A binder for this site has to cover exposed hydrophobic side chains while accommodating the charges around them. The target is a RelE/ParE family toxin from a type II toxin-antitoxin system of Erwinia. Its helices present L17, F21, I37, F41 and L44 among acidic and basic residues, beside a strand running from R6 to L9. The binder is a 126-residue nanobody, numbered sequentially along its chain, as is the target. All structures and binding outcomes here are computed predictions rather than measurements.

Target sequence: MTQGKRIKLTPKARDDLKDIFSYGVSHYGEVAADADIDRIFTALDMLKHHEIGQRRAEVGENMFSLVAAEHLLFFRPEYEDILVVRVLHHSRDVKRQQHWF

Starting binder: QVQLQESGGGLVQAGGSLRLSCAASGNTFSIAAMGWYRQAPGKERELVASIIGYSIKDYADSVKGRFTISRDNAKNTVYLQMNSLKPEDTAVYYCAAISLFYAVSLELEAEDYQYWGQGTQVTVSS

A model of the two together, with the target as the first chain:
Amino acid sequence: MTQGKRIKLTPKARDDLKDIFSYGVSHYGEVAADADIDRIFTALDMLKHHEIGQRRAEVGENMFSLVAAEHLLFFRPEYEDILVVRVLHHSRDVKRQQHWF
Amino acid sequence: QVQLQESGGGLVQAGGSLRLSCAASGNTFSIAAMGWYRQAPGKERELVASIIGYSIKDYADSVKGRFTISRDNAKNTVYLQMNSLKPEDTAVYYCAAISLFYAVSLELEAEDYQYWGQGTQVTVSS
């Protein structure tokens, strides 16, 4: 296997992870919140090595999503990187919310 | 706000084993990744092994198959099991950590890590 692409996170994606962790701590406790973050990182690692995900043209050109537990990873494949743009709870209605990206 | 303390270093004969531990204290619940680096005299500090979360592990080629990184359930302690030790493994071993809120990519390099321990000496004799 040749090396996969590098995973980069936008400032918004990093803020999303902070929000997910903070929410989880408040509602489920620190251990559960930490486990949620681990599942998201595991999904990001899969993205390095596999061309997976669903095209999401409704939220932007060259935008894709991948399910990670209770969240969706929104990302753009680039030449050498995969740019993670957002990490949003799967219940969020992203239709007509293109400014979120 | 996070302090790291290594332990488990020492003198061991070639072919032997050691287990290093790195205990984190302070605001540890936000730590996304921890790693082990080593530095031999006259050489640059180099990655030995890293772990993101509990399961995303990376190893230097020189230690693959011999060393295993793991992390406890509370993510407060990381371990390095070192088997089949060689004189070339002689170095000061440093623990490093980075918080979730500071990481900009999953491809971490030494300068990305926020917290470092003081190091523990591992000496492998012939």

Each trial makes one mutation in the parent sequence, the best design so far.

In CDR3, the binder's L100 rests against the target's L17, F21, I37 and F41. Is L100Q worth making? Probably not; binding is predicted to fall. The model finds no reliable placement for the mutant, so its contacts are unknown. A polar amide is presumably a poor substitute for leucine in such a hydrophobic patch.

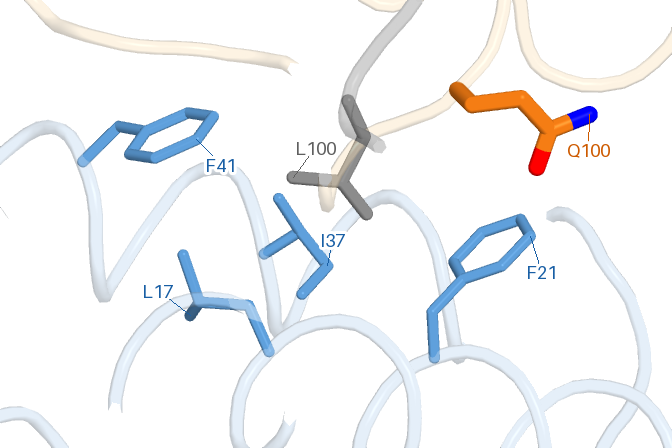
L100Q, with the old side chain in gray, the new one in orange, and target residues L17, F21, I37 and F41 in blue. Each close-up shows one of several predicted models, with close polar atoms joined by dashes; the text follows the consensus of the predictions, so the two can differ.

G53, in CDR2, only grazes the target's D38. In which direction does G53K shift affinity? Upward, and the predicted rise is large. The lysine forms a salt bridge with the target's D34 and lies against I37, D38 and F41, although the binder's Y54 loses a backbone hydrogen bond to D38. Lysine probably suits this spot because its hydrocarbon stem covers nonpolar surface while its tip reaches an acid. G53K joins the parent sequence.

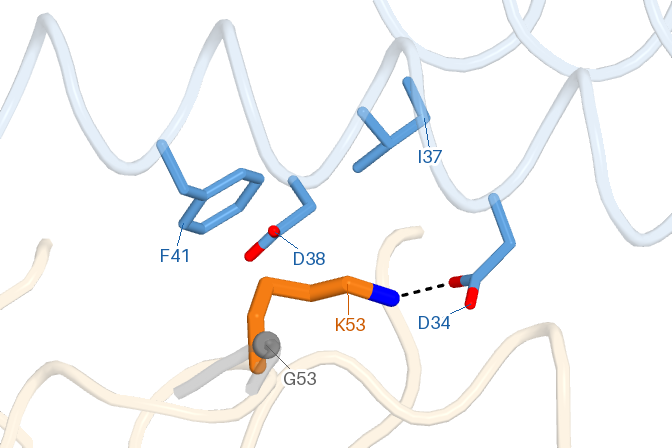
G53K, with target residues D34, I37, D38 and F41.

Also in CDR2, I56 touches the target's F41 and D45. What does I56R do to the interaction? It loosens it greatly, according to the model. Arginine makes a salt bridge with D45, but leaves F41 and comes near the like charge of the target's K48. The binder's Y54, L100 and V104 each lose a contact too. The new ion pair apparently cannot repay the lost packing.

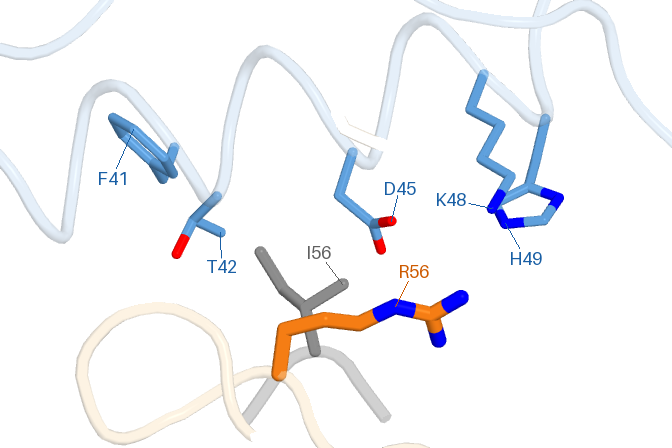
I56R, with target residues F41, T42, D45, K48 and H49.

L106, in CDR3, makes a backbone-to-backbone hydrogen bond with the target's I7 and nestles against I7, F41 and L44. Does the binder attach better after L106F? No, it is expected to attach less well. Phenylalanine keeps those side-chain contacts and reaches D45, but the backbone bond disappears. The larger ring may push the loop away from the strand.

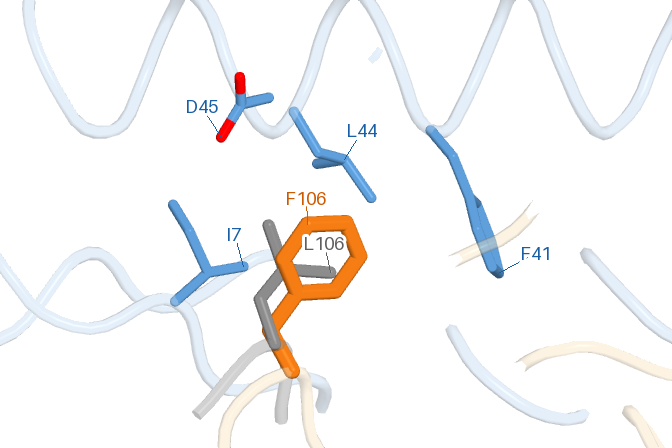
L106F, with target residues I7, F41, L44 and D45.

The parent sequence still has I56 against the target's F41 and D45. Would I56Q pay off? Probably not; a large drop in binding is predicted. Glutamine hydrogen-bonds to the target's T42 and still touches D45, but gives up F41, while the binder's L100 loses F21. Charged and neutral replacements both abandon F41, which suggests that hydrophobic contact is what matters here.

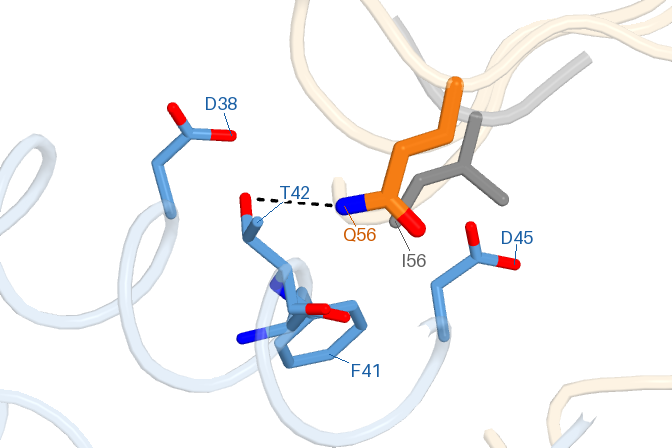
I56Q, with target residues D38, F41, T42 and D45.

E107, in CDR3, lies against the target's R6, hydrogen-bonds to the backbone of I7 and forms a salt bridge with K48. Which way does E107L move affinity? Downward; affinity likely drops. Leucine retains only the R6 contact, and the binder's L100 loses F21. The probable cause is that a hydrocarbon cannot replace either polar interaction of the carboxylate.

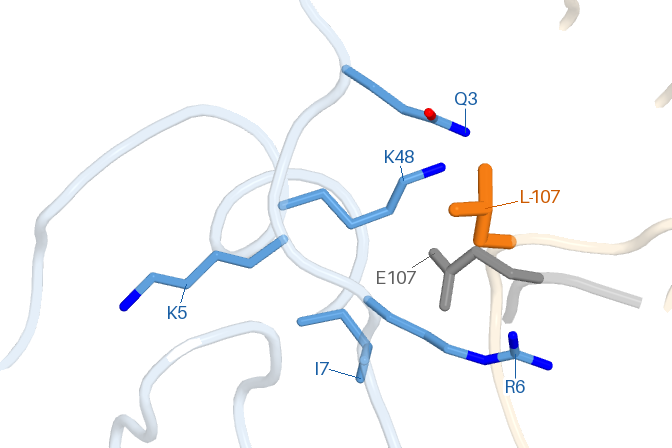
E107L, with target residues K5, R6, I7 and K48.

The binder's K53 pairs with the target's D34 and covers I37, D38 and F41. How does K53R affect the interaction? Not notably; it is predicted to hold. Arginine keeps the salt bridge and the I37 and F41 contacts, loses D38, and adds a hydrogen bond to the backbone of D34. Either long, positive side chain seems to serve, and the parent sequence keeps lysine.

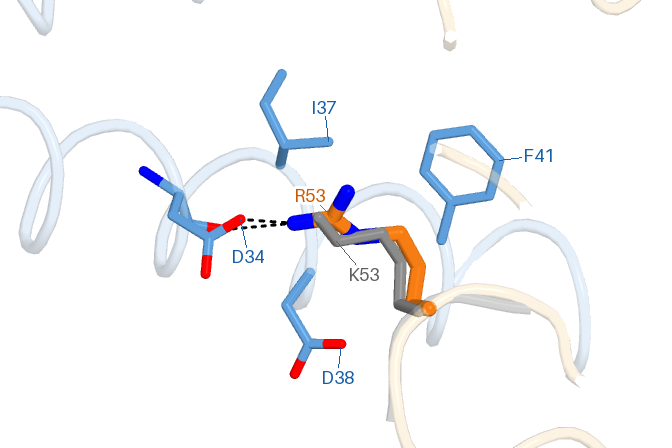
K53R, with target residues D34, I37, D38 and F41.

I52, in CDR2, sits against the target's F41. Will I52M make the binder attach better than before? No, weaker attachment is predicted. Methionine touches F41 as well, so the contacts do not explain the loss. Its more flexible chain may cost more to hold in place.

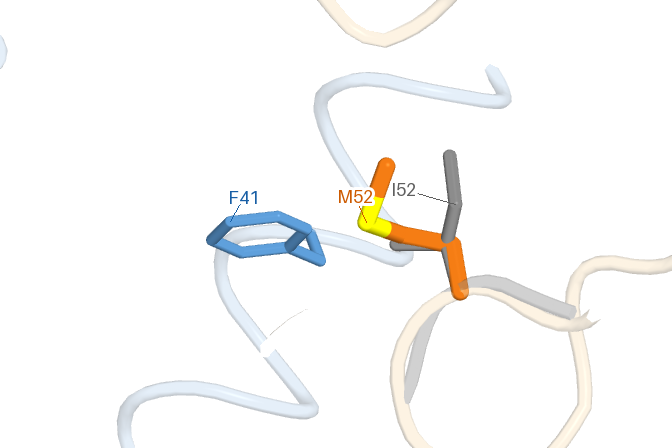
I52M, with target residue F41.

Is it worthwhile to give that same F41 contact to leucine, with I52L? Probably not; modelled binding falls. Leucine also reaches F41, again leaving no clear explanation. Both replacements lack isoleucine's branch at the beta carbon, so shape may count here as well as hydrophobicity.

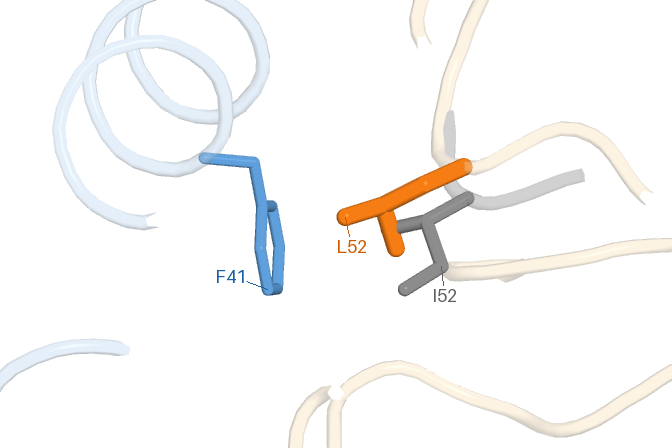
I52L, with target residue F41.

The binder's L106 remains bonded to the target's I7 backbone and in contact with I7, F41 and L44. Where does L106Y take affinity? Sharply downward, the model predicts. Tyrosine keeps the backbone bond and the I7 and L44 contacts, hydrogen-bonds to D45 and touches K48, but loses F41. The binder's E107 also loses its bond to I7, and F29 its contact with D34. Both aromatic replacements disturb a bond to the strand, suggesting that a ring is too bulky here.

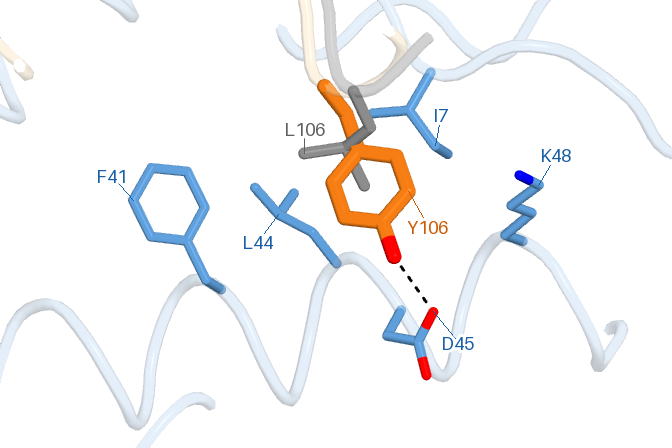
L106Y, with target residues I7, F41, L44, D45 and K48.

What happens to the interaction when K53Y replaces the lysine that pairs with the target's D34 and touches I37, D38 and F41? It loosens, by prediction. Tyrosine touches all four residues but forms no salt bridge. Contacts shift elsewhere: the binder's S55, I56 and K75 gain partners, while F29 and Y54 lose D34. Since lysine and arginine perform alike, the missing positive charge is the likely cause.

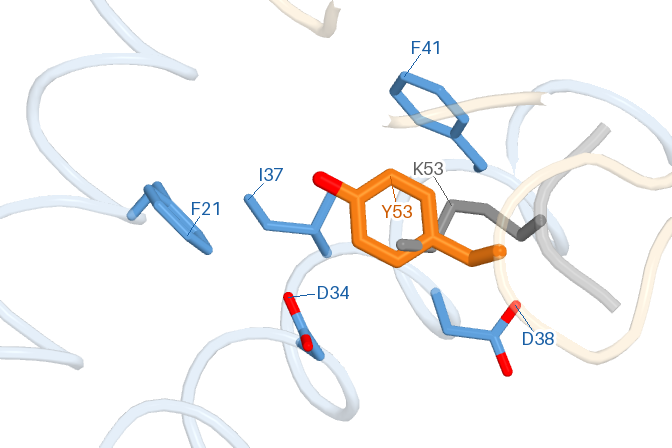
K53Y, with target residues F21, D34, I37, D38 and F41.

The binder's E107 engages the target's R6, I7 backbone and K48. Does E107D help it attach? No, it should attach about as before, going by the model. Aspartate preserves all three interactions, so the carboxylate appears to matter more than the length of the chain. The parent sequence keeps glutamate.

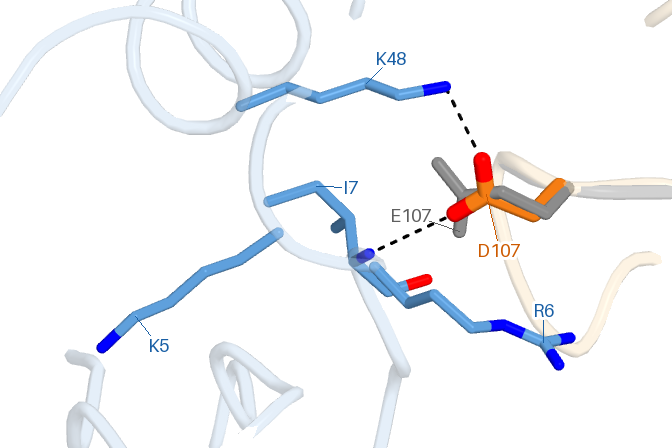
E107D, with target residues K5, R6, I7 and K48.

F101, in CDR3, leans on the target's K18. Is F101Y worth a try? Not for binding; no change is expected. Tyrosine keeps that contact and adds a backbone hydrogen bond to K18, which seems to contribute little. Phenylalanine stays.

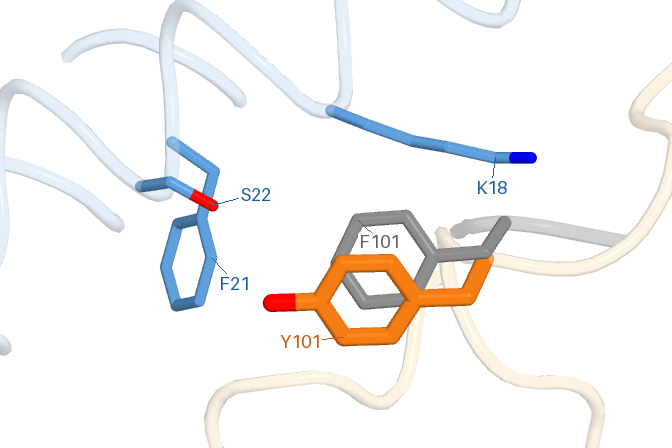
F101Y, with target residues K18, F21 and S22.

In which direction does affinity move when F101G removes the ring that rests on the target's K18? Upward; affinity likely rises. The K18 contact goes, as does that of the binder's V104 with the target's R14, but the glycine backbone now hydrogen-bonds to R14. Glycine may let the loop adopt a shape that neither aromatic residue favors. The parent sequence now carries G53K and F101G.

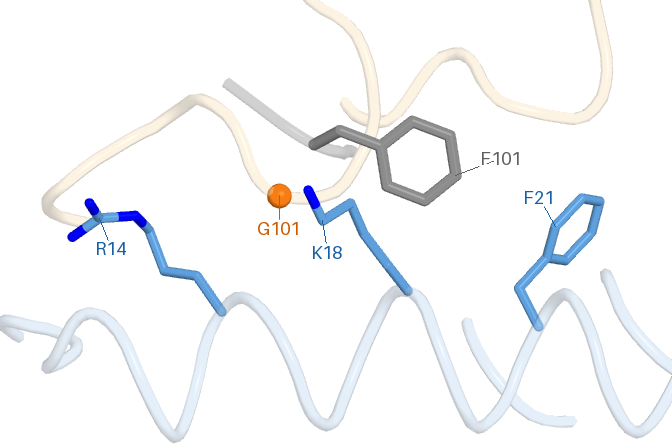
F101G, with target residues R14, K18 and F21.

S105, in CDR3, hydrogen-bonds to the target's R6 and touches K8. What does S105H do to the interaction? Nothing notable is predicted. Histidine lies against both residues without the hydrogen bond, and the binder's V104 gains a contact with K8. The gains and loss may roughly cancel, and serine is retained.

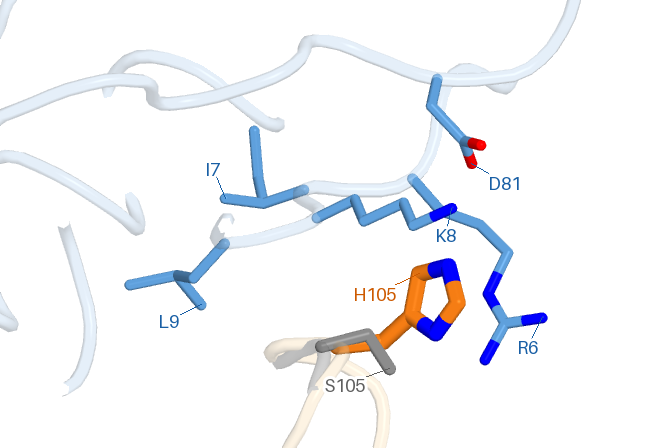
S105H, with target residues R6, I7, K8 and L9.

A103, in CDR3, makes only faint contact with the target's L9 and R14. Does the binder attach better with A103I? Yes, it is predicted to attach better. Isoleucine reaches the target's F41, while the binder's V104 regains R14 and S105 hydrogen-bonds to the I7 backbone. The larger side chain probably fills spare room beside F41 and steadies the loop. A103I is carried forward.

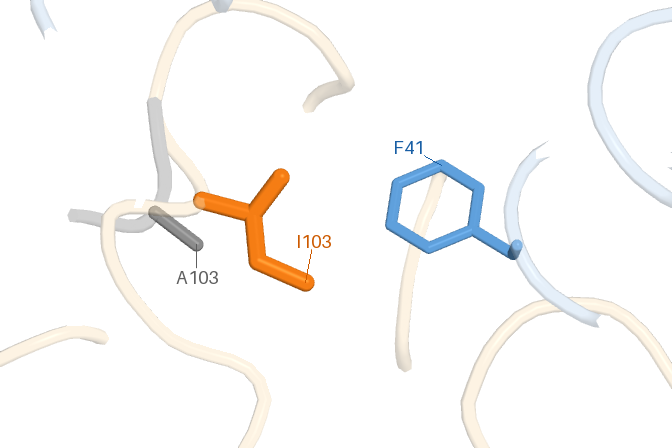
A103I, with target residue F41.

In this parent sequence, E107 still touches the target's R6 and bonds to the I7 backbone and K48. Is E107V worth making? Probably not; predicted binding falls. Valine, like leucine, keeps only the R6 contact. With aspartate tolerated, this points to a need for the acidic group.

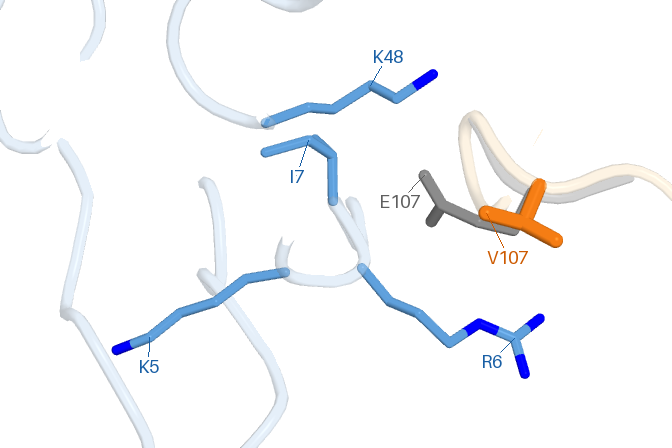
E107V, with target residues K5, R6, I7 and K48.

The best design combines G53K, F101G and A103I. It is predicted to bind far better than the starting nanobody, and its interface is modelled with confidence.

Final binder: QVQLQESGGGLVQAGGSLRLSCAASGNTFSIAAMGWYRQAPGKERELVASIIKYSIKDYADSVKGRFTISRDNAKNTVYLQMNSLKPEDTAVYYCAAISLGYIVSLELEAEDYQYWGQGTQVTVSS

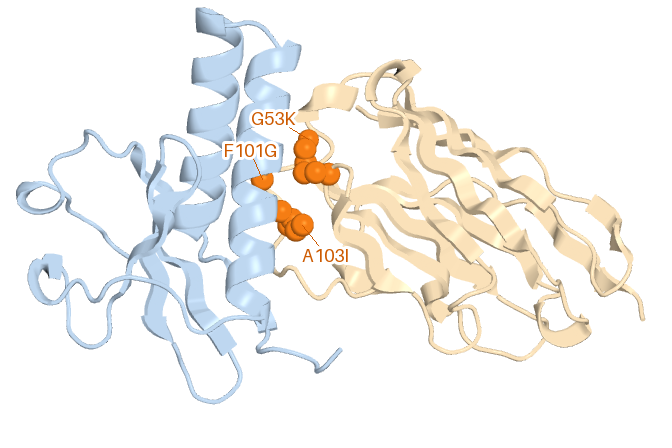
The final complex, with the target in pale blue, the binder in pale orange and the side chains that differ from the start as orange spheres.

The predictions favor a binder that surrounds the target's F41 with aliphatic side chains: isoleucine at 52, 56 and 103, and leucine at 100 and 106. They favor a long, positive residue at 53 to pair with the target's D34, and an acid at 107 to meet K48 and the I7 backbone. The binder's V104 and L106 hold the target's strand through backbone bonds to L9 and I7. Glycine is preferred to an aromatic residue at 101, while 105 accepts serine or histidine.

The changes to avoid, by these predictions, are polar residues at 56 or 100, rings at 106, methionine or leucine at 52, and loss of charge at 53 or 107. In these trials, a new hydrogen bond or salt bridge does not make up for lost contact with the target's F41.